Client: What surface does this nanobody cover on its target, an AB hydrolase-1 domain-containing protein from Alphaproteobacteria?

Target: MKKSFNFILVHGWAFDSSFWSGLKILLEKKTFCSEVTCIDLGFFLSESKKKKSLKILKDQIFVVHSLGLQWFLNKKINCELLINFFGSPNFIKFQNNQKMKKRILNKMISRFRVNPDLVLKDFYSKCGVKYSNKKINKNILLNYLIDLRDKDQEKEFMMQNFKKVSFFNKKDEIFSSSKYMLEKLRDKNHQIFFLDENEHSLPFSNPLKTLELIEKSLKL

Starting nanobody: QVQLVESGGGLVQPGGSLRLSCAASGFSFEYAHMNWYRQVPGQGLEWVTSIASNGRINYADSVKGRFTVSRDNPKSTVSLQMNSLKPEDTGVYYCMAIYLSPEGGAHWGQGTQVTVSS

Folding the sequences together gives this model.
């Protein structure tokens, strides 16, 4: 491919733009990449945050992780390609054991109201990372967690005409993708791949593998 | 200020061994995902191994069974034991840290040369 793209990277719940730091450096060296922008969803109280308008540009590729898909769908953006890592347009509906998963999420929300640090420590453990003791924006984290439980964006996801590529882990402890998800979300504009991986945070933990998957997606 | 300083490179014959060390400072080392990369002549940058903040280790297929990565959080060091070295292991070896932080990013050392030649 001789075409060059602007990449927009969107992290998931309880992360920030540093989630992409390893991938950004690798991606910026590729001839198919002209610019990398990492979105910050505002989960931490930090002096480094700048509010930036998202510019809708031609030749944009969005790379979203987990909850980052929900953010993307809320923005109603057109793009050249959406690359989705482990995100679902309906977090509960497309998991195995939906009723149990909803009860677990309700309990997580309830516990988050009382002791957010304990909930975050458990979440990060399931993601394979250590939590640092940063000041959190409790309200933003909680609101997105409630949205994760309650929002259904299947229609928005399926009505998009641009190309979509989704990756899921077979052994993801955060999102246990169901066979029903595969049946409902596959179409001519959406290819779905399952990885022999178990880390929800793959784009952070293995940037080179993530780059290989991005390169695969560009060739499809 | 973040610093990563690699050491232990050198010239070694095929089948030999080297131990690389990376001394880190200026960030909370225990929260970092630590990596070794190498710049191989004519092939560009290659990932070699990683050791996550939770202790999980991964190796590139080309080095499995020959290389061993370890970390010492109290000393803020990561080490790479390289055994059964081959000419194709020749390159500049870089230590790299990925850290979840507002000031975070990927931080690279200046590299140490490893040459495997008879």
């Amino acid at each position: 491919m001789k075409k060059s793209f602007n990449f927009i990277l969107v992290h998931g719940w309880a992360f920030d733009s540093s989630f992409w730091s390893g991938l950004k450096i690798l991606l910026e060296k590729k001839t198919f990449c002209s610019e990398v922008t990492c979105i910050d969803l505002g989960f931490f109280l930090s002096e480094s945050k700048k509010k930036k308008s998202l510019k809708i540009l031609k030749d944009q590729i969005f790379v979203v992780h987990s909850l980052g898909l929900q953010w993307f769908l809320n923005k109603k953006i057109n793009c050249e390609l959406l690359i989705n890592f482990f995100g679902s347009p309906n977090f509960i509906k497309f998991q195995n054991n939906q009723k149990m998963k909803k009860r677990i999420l309700n309990k997580m929300i309830s516990r988050f109201r009382v002791n957010p640090d304990l909930v975050l420590k458990d979440f990060y453990s399931k993601c394979g990372v250590k939590y640092s003791n940063k000041k959190i924006n409790k309200n933003i984290l909680l609101n997105y967690l409630i949205d994760l439980r309650d929002k259904d964006q299947e229609k928005e996801f399926m009505m998009q005409n641009f190309k979509k590529v989704s990756f899921f882990n077979k052994k993801d402890e955060i999102f246990s993708s169901s066979k029903y998800m595969l049946e409902k979300l596959r179409d001519k504009n959406h290819q779905i791949f399952f990885l022999d991986e178990n880390e929800h945070s793959l784009p952070f933990s293995n940037p080179l593998k993530t780059l290989e998957l991005i390169e695969k997606s560009l060739k499809l | 200020q973040v610093q990563l300083v690699e050491s232990g490179g050198g010239l070694v014959q095929p089948g030999g061994s080297l131990r690389l060390s990376c001394a880190a400072s200026g960030f909370s080392f225990e929260y970092a995902h630590m990596n070794w990369y190498r710049q191989v002549p004519g092939q560009g940058l290659e990932w070699v191994t990683s050791i996550a903040s939770n202790g999980r280790i991964n190796y590139a297929d080309s080095v499995k069974g020959r290389f061993t990565v370890s970390r010492d959080n109290p000393k803020s060091t990561v080490s790479l034991q390289m055994n059964s070295l081959k000419p194709e292991d020749t390159g500049v070896y870089y230590c790299m840290a990925i850290y979840l932080s507002p000031e975070g990013g990927a931080h690279w050392g200046q590299g140490t040369q490893v040459t495997v030649s008879s």

Consultant: A patch of helices and loops. Numbering each chain sequentially, it includes the target's hydrophobic F15, V129, F204, P207 and L208, the K130 to S132 loop, and acidic E199. Every structure and binding effect here is computed, not measured.

Client: In the first round, how would the nanobody swaps S101H and G105H change the interaction?

Consultant: They are predicted to weaken it. In CDR3, S101 hydrogen-bonds through its backbone to the target's S18, and G105 grazes S21. The variant has no reliable pose. Histidines may crowd this stretch, but neither can be blamed alone, and the starting design stays.

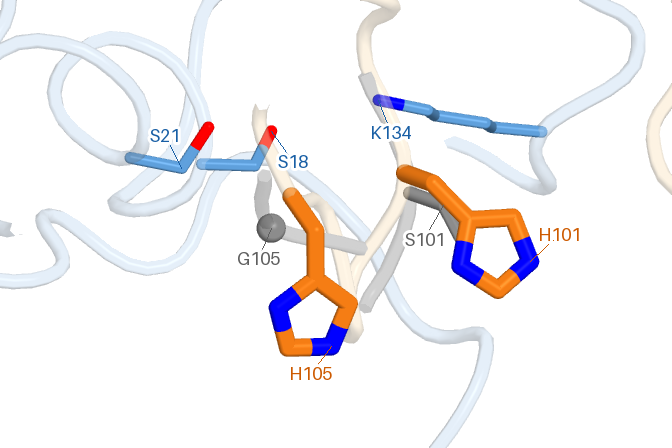
S101H and G105H near the target's S18, S21 and K134, with old side chains gray, new ones orange and target residues blue. Only one of the repeated predictions is pictured each time, with dashes for its possible hydrogen bonds; some don't hold up in repeat predictions, and the text doesn't count them.

Client: Does L100I favour or disfavour binding?

Consultant: It strongly disfavours it in the model and is dropped. This CDR3 leucine nestles against the target's F15, V129 and F204, while isoleucine yields no dependable pose. Both are hydrophobic, so branching next to the backbone may be what fits badly.

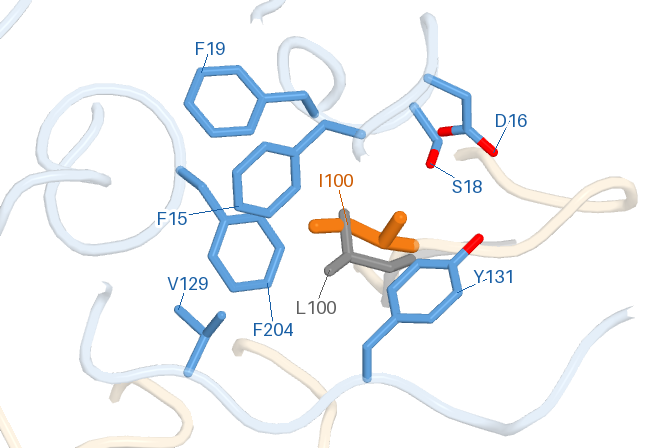
L100I among the target's F15, V129 and F204.

Client: How does L100Y with A106P stack up against the best design so far?

Consultant: Roughly level, by prediction, so neither is kept. Y100 retains the target's F15 and V129, trades F204 for F19 and hydrogen-bonds to D16. Further along CDR3, proline meets the target's G22 and I25, where alanine met S21. Position 100 seems able to hold a ring, at least alongside this proline.

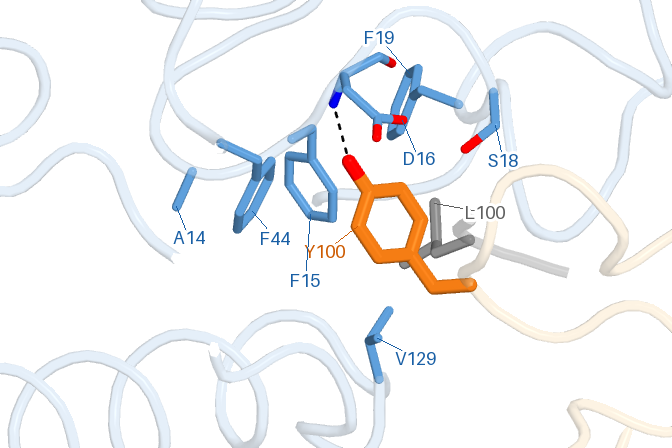
L100Y beside the target's F15, D16, F19 and V129.

Client: Is I98V a gain or a loss for binding?

Consultant: A large predicted gain, making it the best design so far. In CDR3, isoleucine touches the target's G22, F204 and P207, while valine keeps only F204. Elsewhere, the nanobody's N35 now hydrogen-bonds to the target's S205 backbone and Y37 to N206, and L45 replaces W47 against L208. The shorter side chain probably lets this face settle into place.

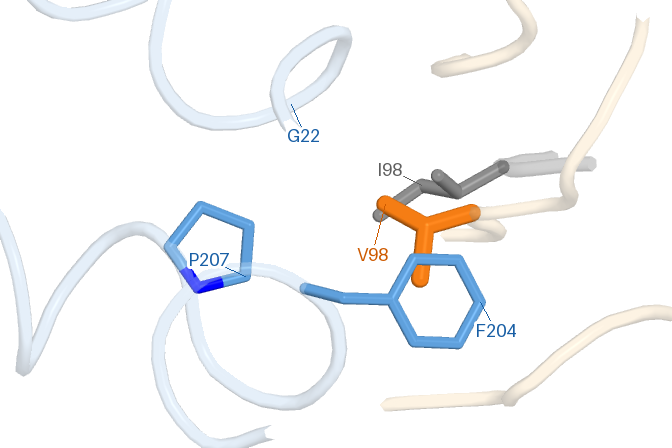
I98V with the target's G22, F204 and P207.

Client: With V98 in place, what would Y99D do to the interaction?

Consultant: It is expected to weaken it greatly, so tyrosine stays. Y99 only brushes the target's S18 and F204, yet aspartate leaves the pose unresolved. Such light contact hardly explains that. Perhaps the ring supports CDR3, or a charge is unwelcome near F204.

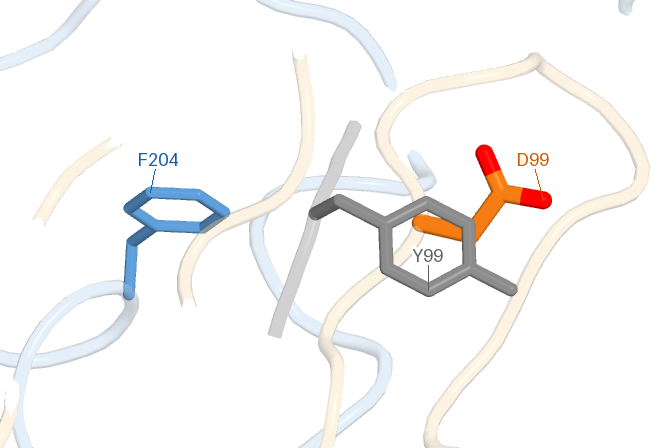
Y99D near the target's F204.

Client: Comment on whether N35Y with R56K favours binding.

Consultant: The pair heavily disfavours predicted binding and is discarded. In CDR1, tyrosine replaces N35's hydrogen bond to the target's S205 backbone with one to F204's, and leans on P207. In CDR2, arginine pairs with the target's E173 and E199, but lysine with E199 alone. The pose shifts, and the nanobody's Y37 loses N206. Bulk at 35 may be responsible, though it isn't tested separately.

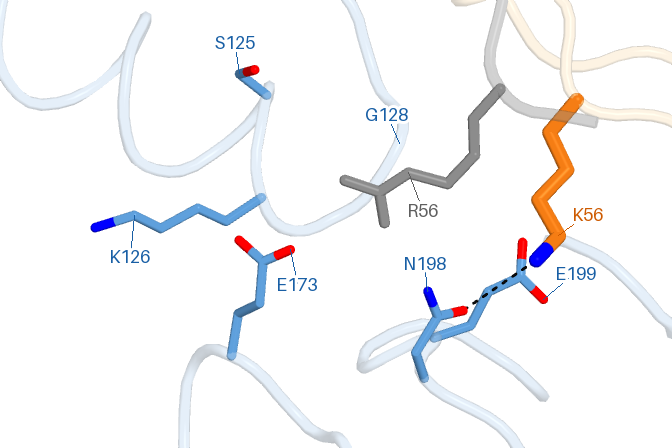
R56K near the target's E173, N198 and E199.

Client: Where does N54Y with E103R stand against the best design so far?

Consultant: Ahead in predicted binding, so both swaps carry forward. In CDR2, N54 hydrogen-bonds to the target's S125 backbone and touches G128. Tyrosine gives up that bond but lies across S125, G128, V129 and K130, although the nanobody's R56 loses its E199 salt bridge. Position 103 in CDR3 makes no lasting contact either way. The ring's broad coverage is a plausible cause, but the charge reversal could also contribute.

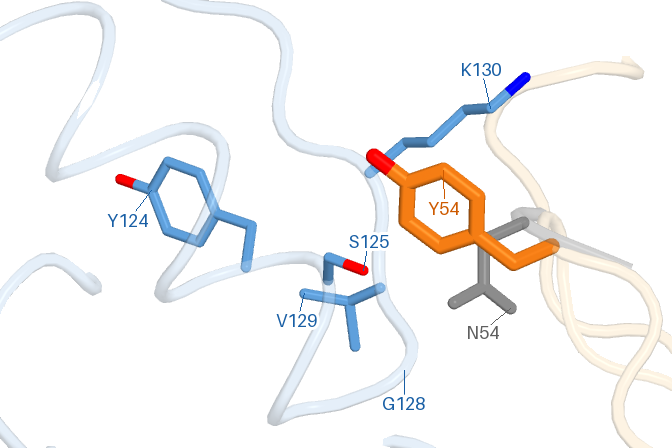
N54Y beside the target's S125, G128, V129 and K130.

Client: Would you call S28D a gain or a loss?

Consultant: Seemingly a large loss in computed binding, and it isn't kept. Neither serine nor aspartate at this CDR1 position holds any steady contact with the target, so the contacts offer no explanation.

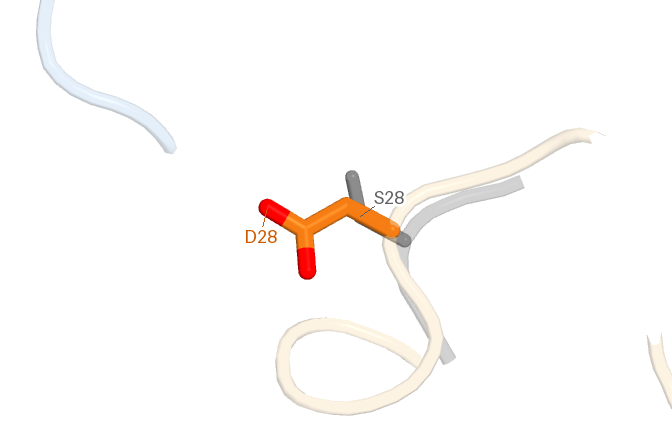
S28D, with no target residue close enough to draw.

Client: How would Y31F alter the interaction?

Consultant: The prediction is that it weakens it, so Y31 remains. Both rings rest on the target's K130, Y131 and S132 from CDR1, and the nanobody's R56 even regains its E199 salt bridge. The contacts don't account for the drop, though a hydroxyl may suit this fairly polar loop.

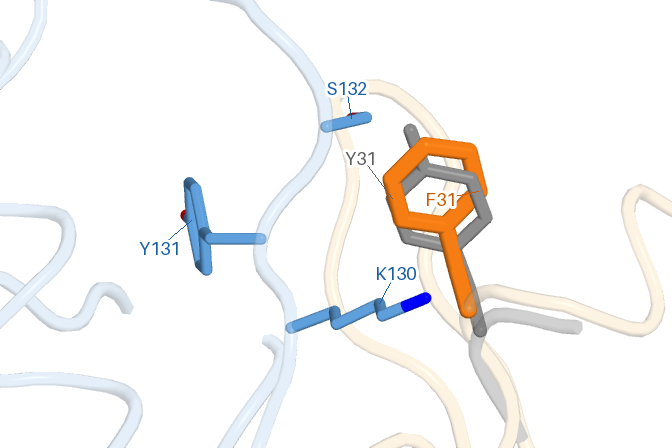
Y31F against the target's K130, Y131 and S132.

Client: Do S53D and L100N together favour or disfavour binding?

Consultant: They sharply disfavour it in the model and are set aside. S53 in CDR2 hydrogen-bonds to the target's K130 backbone, and L100 now sits among F15, V129, Y131 and F204. No credible pose emerges for the pair. Aspartate cannot donate serine's hydrogen bond, and asparagine is a polar substitute in an oily site, so either could be the cause.

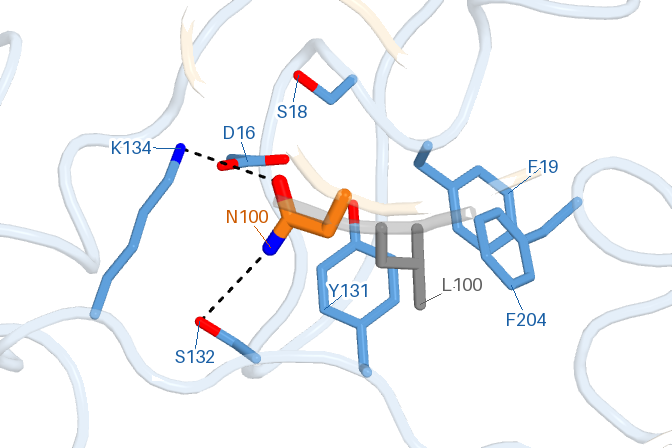
L100N near the target's F19, Y131 and F204.

Client: How does V98M compare with the best design so far?

Consultant: Far behind, as modelled, so valine stays. Methionine reaches beyond the target's F204 to S205 and P207, but the nanobody's N35, Y37 and R56 lose hydrogen bonds to S205, N206 and N198 respectively. New bonds from H33 and L100 evidently don't compensate. Like isoleucine, methionine touches more than valine and fares worse, suggesting that bulk here disturbs the neighbouring contacts.

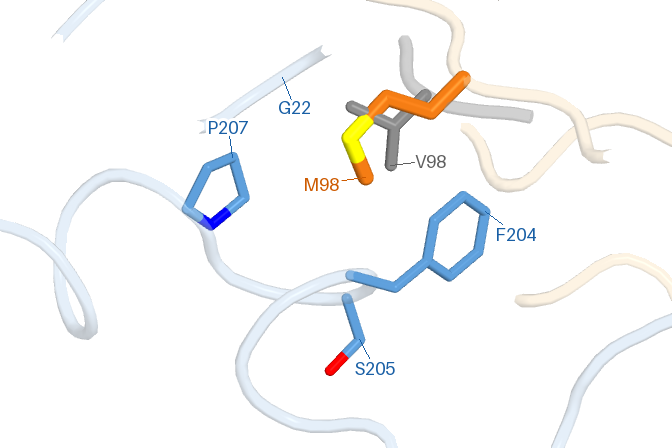
V98M with the target's F204, S205 and P207.

Client: In your view, is Y31N with S53M a gain or a loss?

Consultant: A predicted loss, and both are dropped. N31 keeps the target's K130 but lets go of Y131 and S132. M53 touches V129 and K130 without serine's hydrogen bond to the backbone. Each swap removes part of the grip on this loop, and their effects can't be separated.

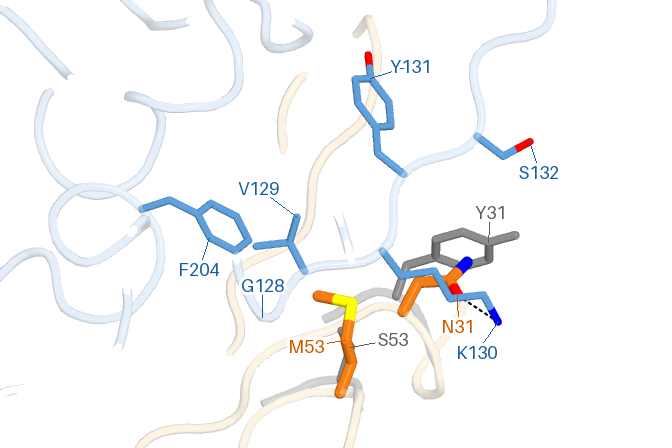
S53M and Y31N along the target's V129, K130, Y131 and S132.

Client: How would R56K alone change the interaction?

Consultant: It is expected to weaken it, so arginine is retained. R56 forms a salt bridge with the target's E173, bonds to the N198 backbone and touches E199. Lysine still bonds to N198 but pairs with E199 instead of E173, and the nanobody's N58 loses its bond to N198. Arginine's broad charged tip probably spans this cluster better, which also fits the earlier paired swap.

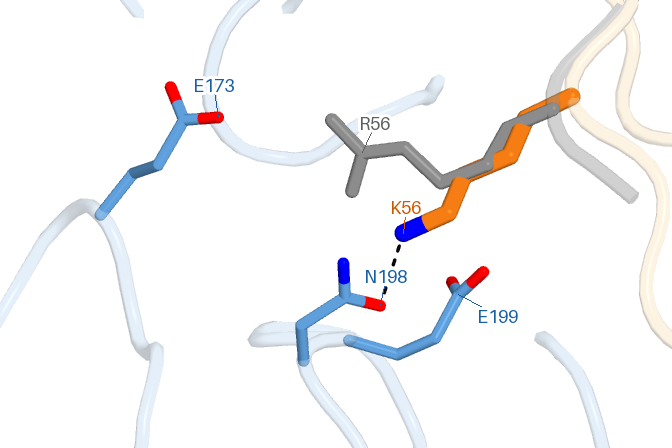
R56K among the target's E173, N198 and E199.

Client: Comment on whether A52G favours or disfavours binding.

Consultant: It favours predicted binding, and this becomes the best design so far. Alanine in CDR2 just skims the target's G128 and E199, and glycine has no steady contact. No new contact explains the gain. Glycine may give the loop room or flexibility to seat S53 and Y54.

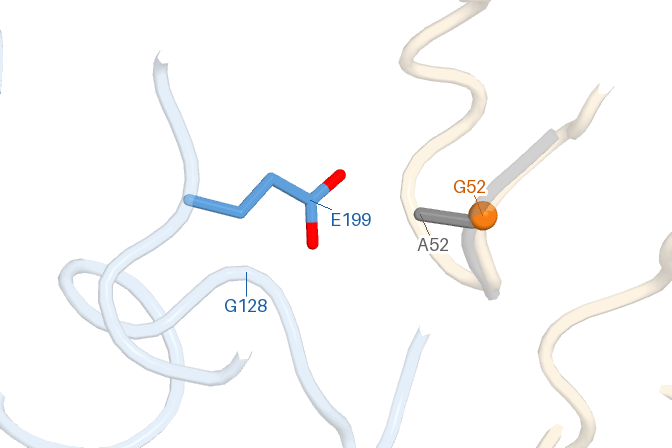
A52G near the target's G128 and E199.

Client: How does P102V stack up against that design?

Consultant: Behind it in the predictions, so proline stays. P102 in CDR3 lies at the edge of the target's D16 and Y131. Valine contacts K134, and the nanobody's S101 bonds to it too, but G105 loses its backbone hydrogen bond to the target's S21. Proline's rigidity may hold the loop in a useful shape.

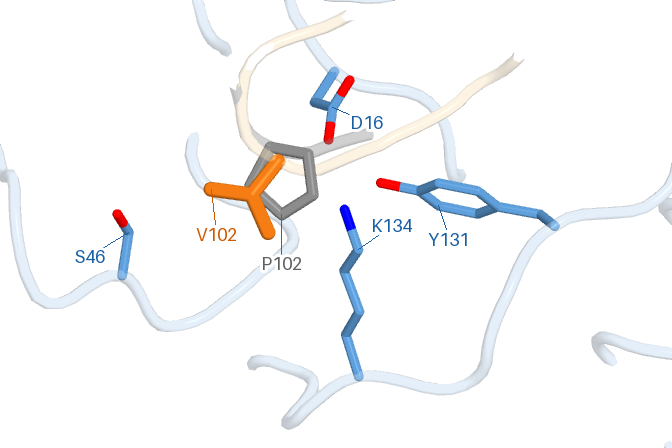
P102V near the target's D16, Y131 and K134.

Client: Is S50T a gain or a loss?

Consultant: Seemingly neither, a wash in the model, so it isn't adopted. Serine in CDR2 grazes the target's S205, and threonine grazes S205 and N206. The nanobody's H33 gains a bond to the target's G128 backbone without evident benefit. The extra methyl appears tolerated.

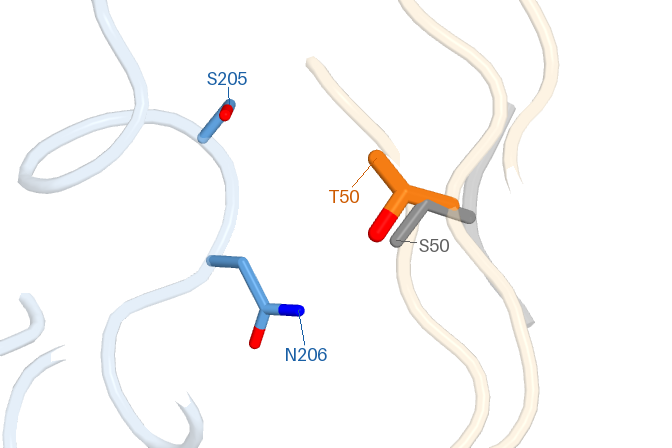
S50T beside the target's S205 and N206.

Client: Which design is best overall?

Consultant: The one carrying A52G, N54Y, I98V and E103R, predicted to bind far better than the start.

Final nanobody: QVQLVESGGGLVQPGGSLRLSCAASGFSFEYAHMNWYRQVPGQGLEWVTSIGSYGRINYADSVKGRFTVSRDNPKSTVSLQMNSLKPEDTGVYYCMAVYLSPRGGAHWGQGTQVTVSS

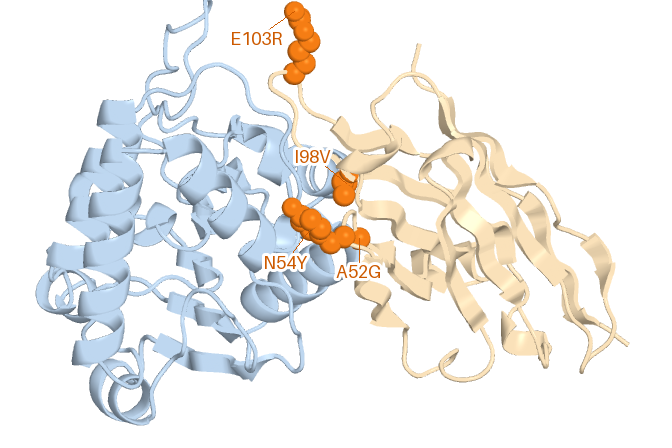
The whole final complex, with the target pale blue, the nanobody pale orange and side chains that differ from the start as orange spheres.

Client: So what does this target want from a binder?

Consultant: The predictions favour leucine at 100 against the target's F15, F19, V129, Y131 and F204, with compact valine at 98. Nearby, the nanobody's N35 and Y37 supply hydrogen bonds to the target's S205 and N206, while L45 covers L208. Along the target's S125 to S132 stretch, they favour tyrosine at 31, serine as a hydrogen-bond donor at 53 and glycine at 52. Tyrosine at 54 also looks suitable, though it appears only together with R103. Arginine at 56 suits the target's E173, N198 and E199, and proline at 102 seems to support CDR3.

They argue against larger side chains at 98, isoleucine at 100, lysine at 56 and aspartate at 28 or 99. Paired swaps also cast doubt on bulk at 35, 101 and 105, and on asparagine at 100. Above all, they favour side chains that fit without disturbing neighbouring hydrogen bonds, even when a larger one would touch more of the target.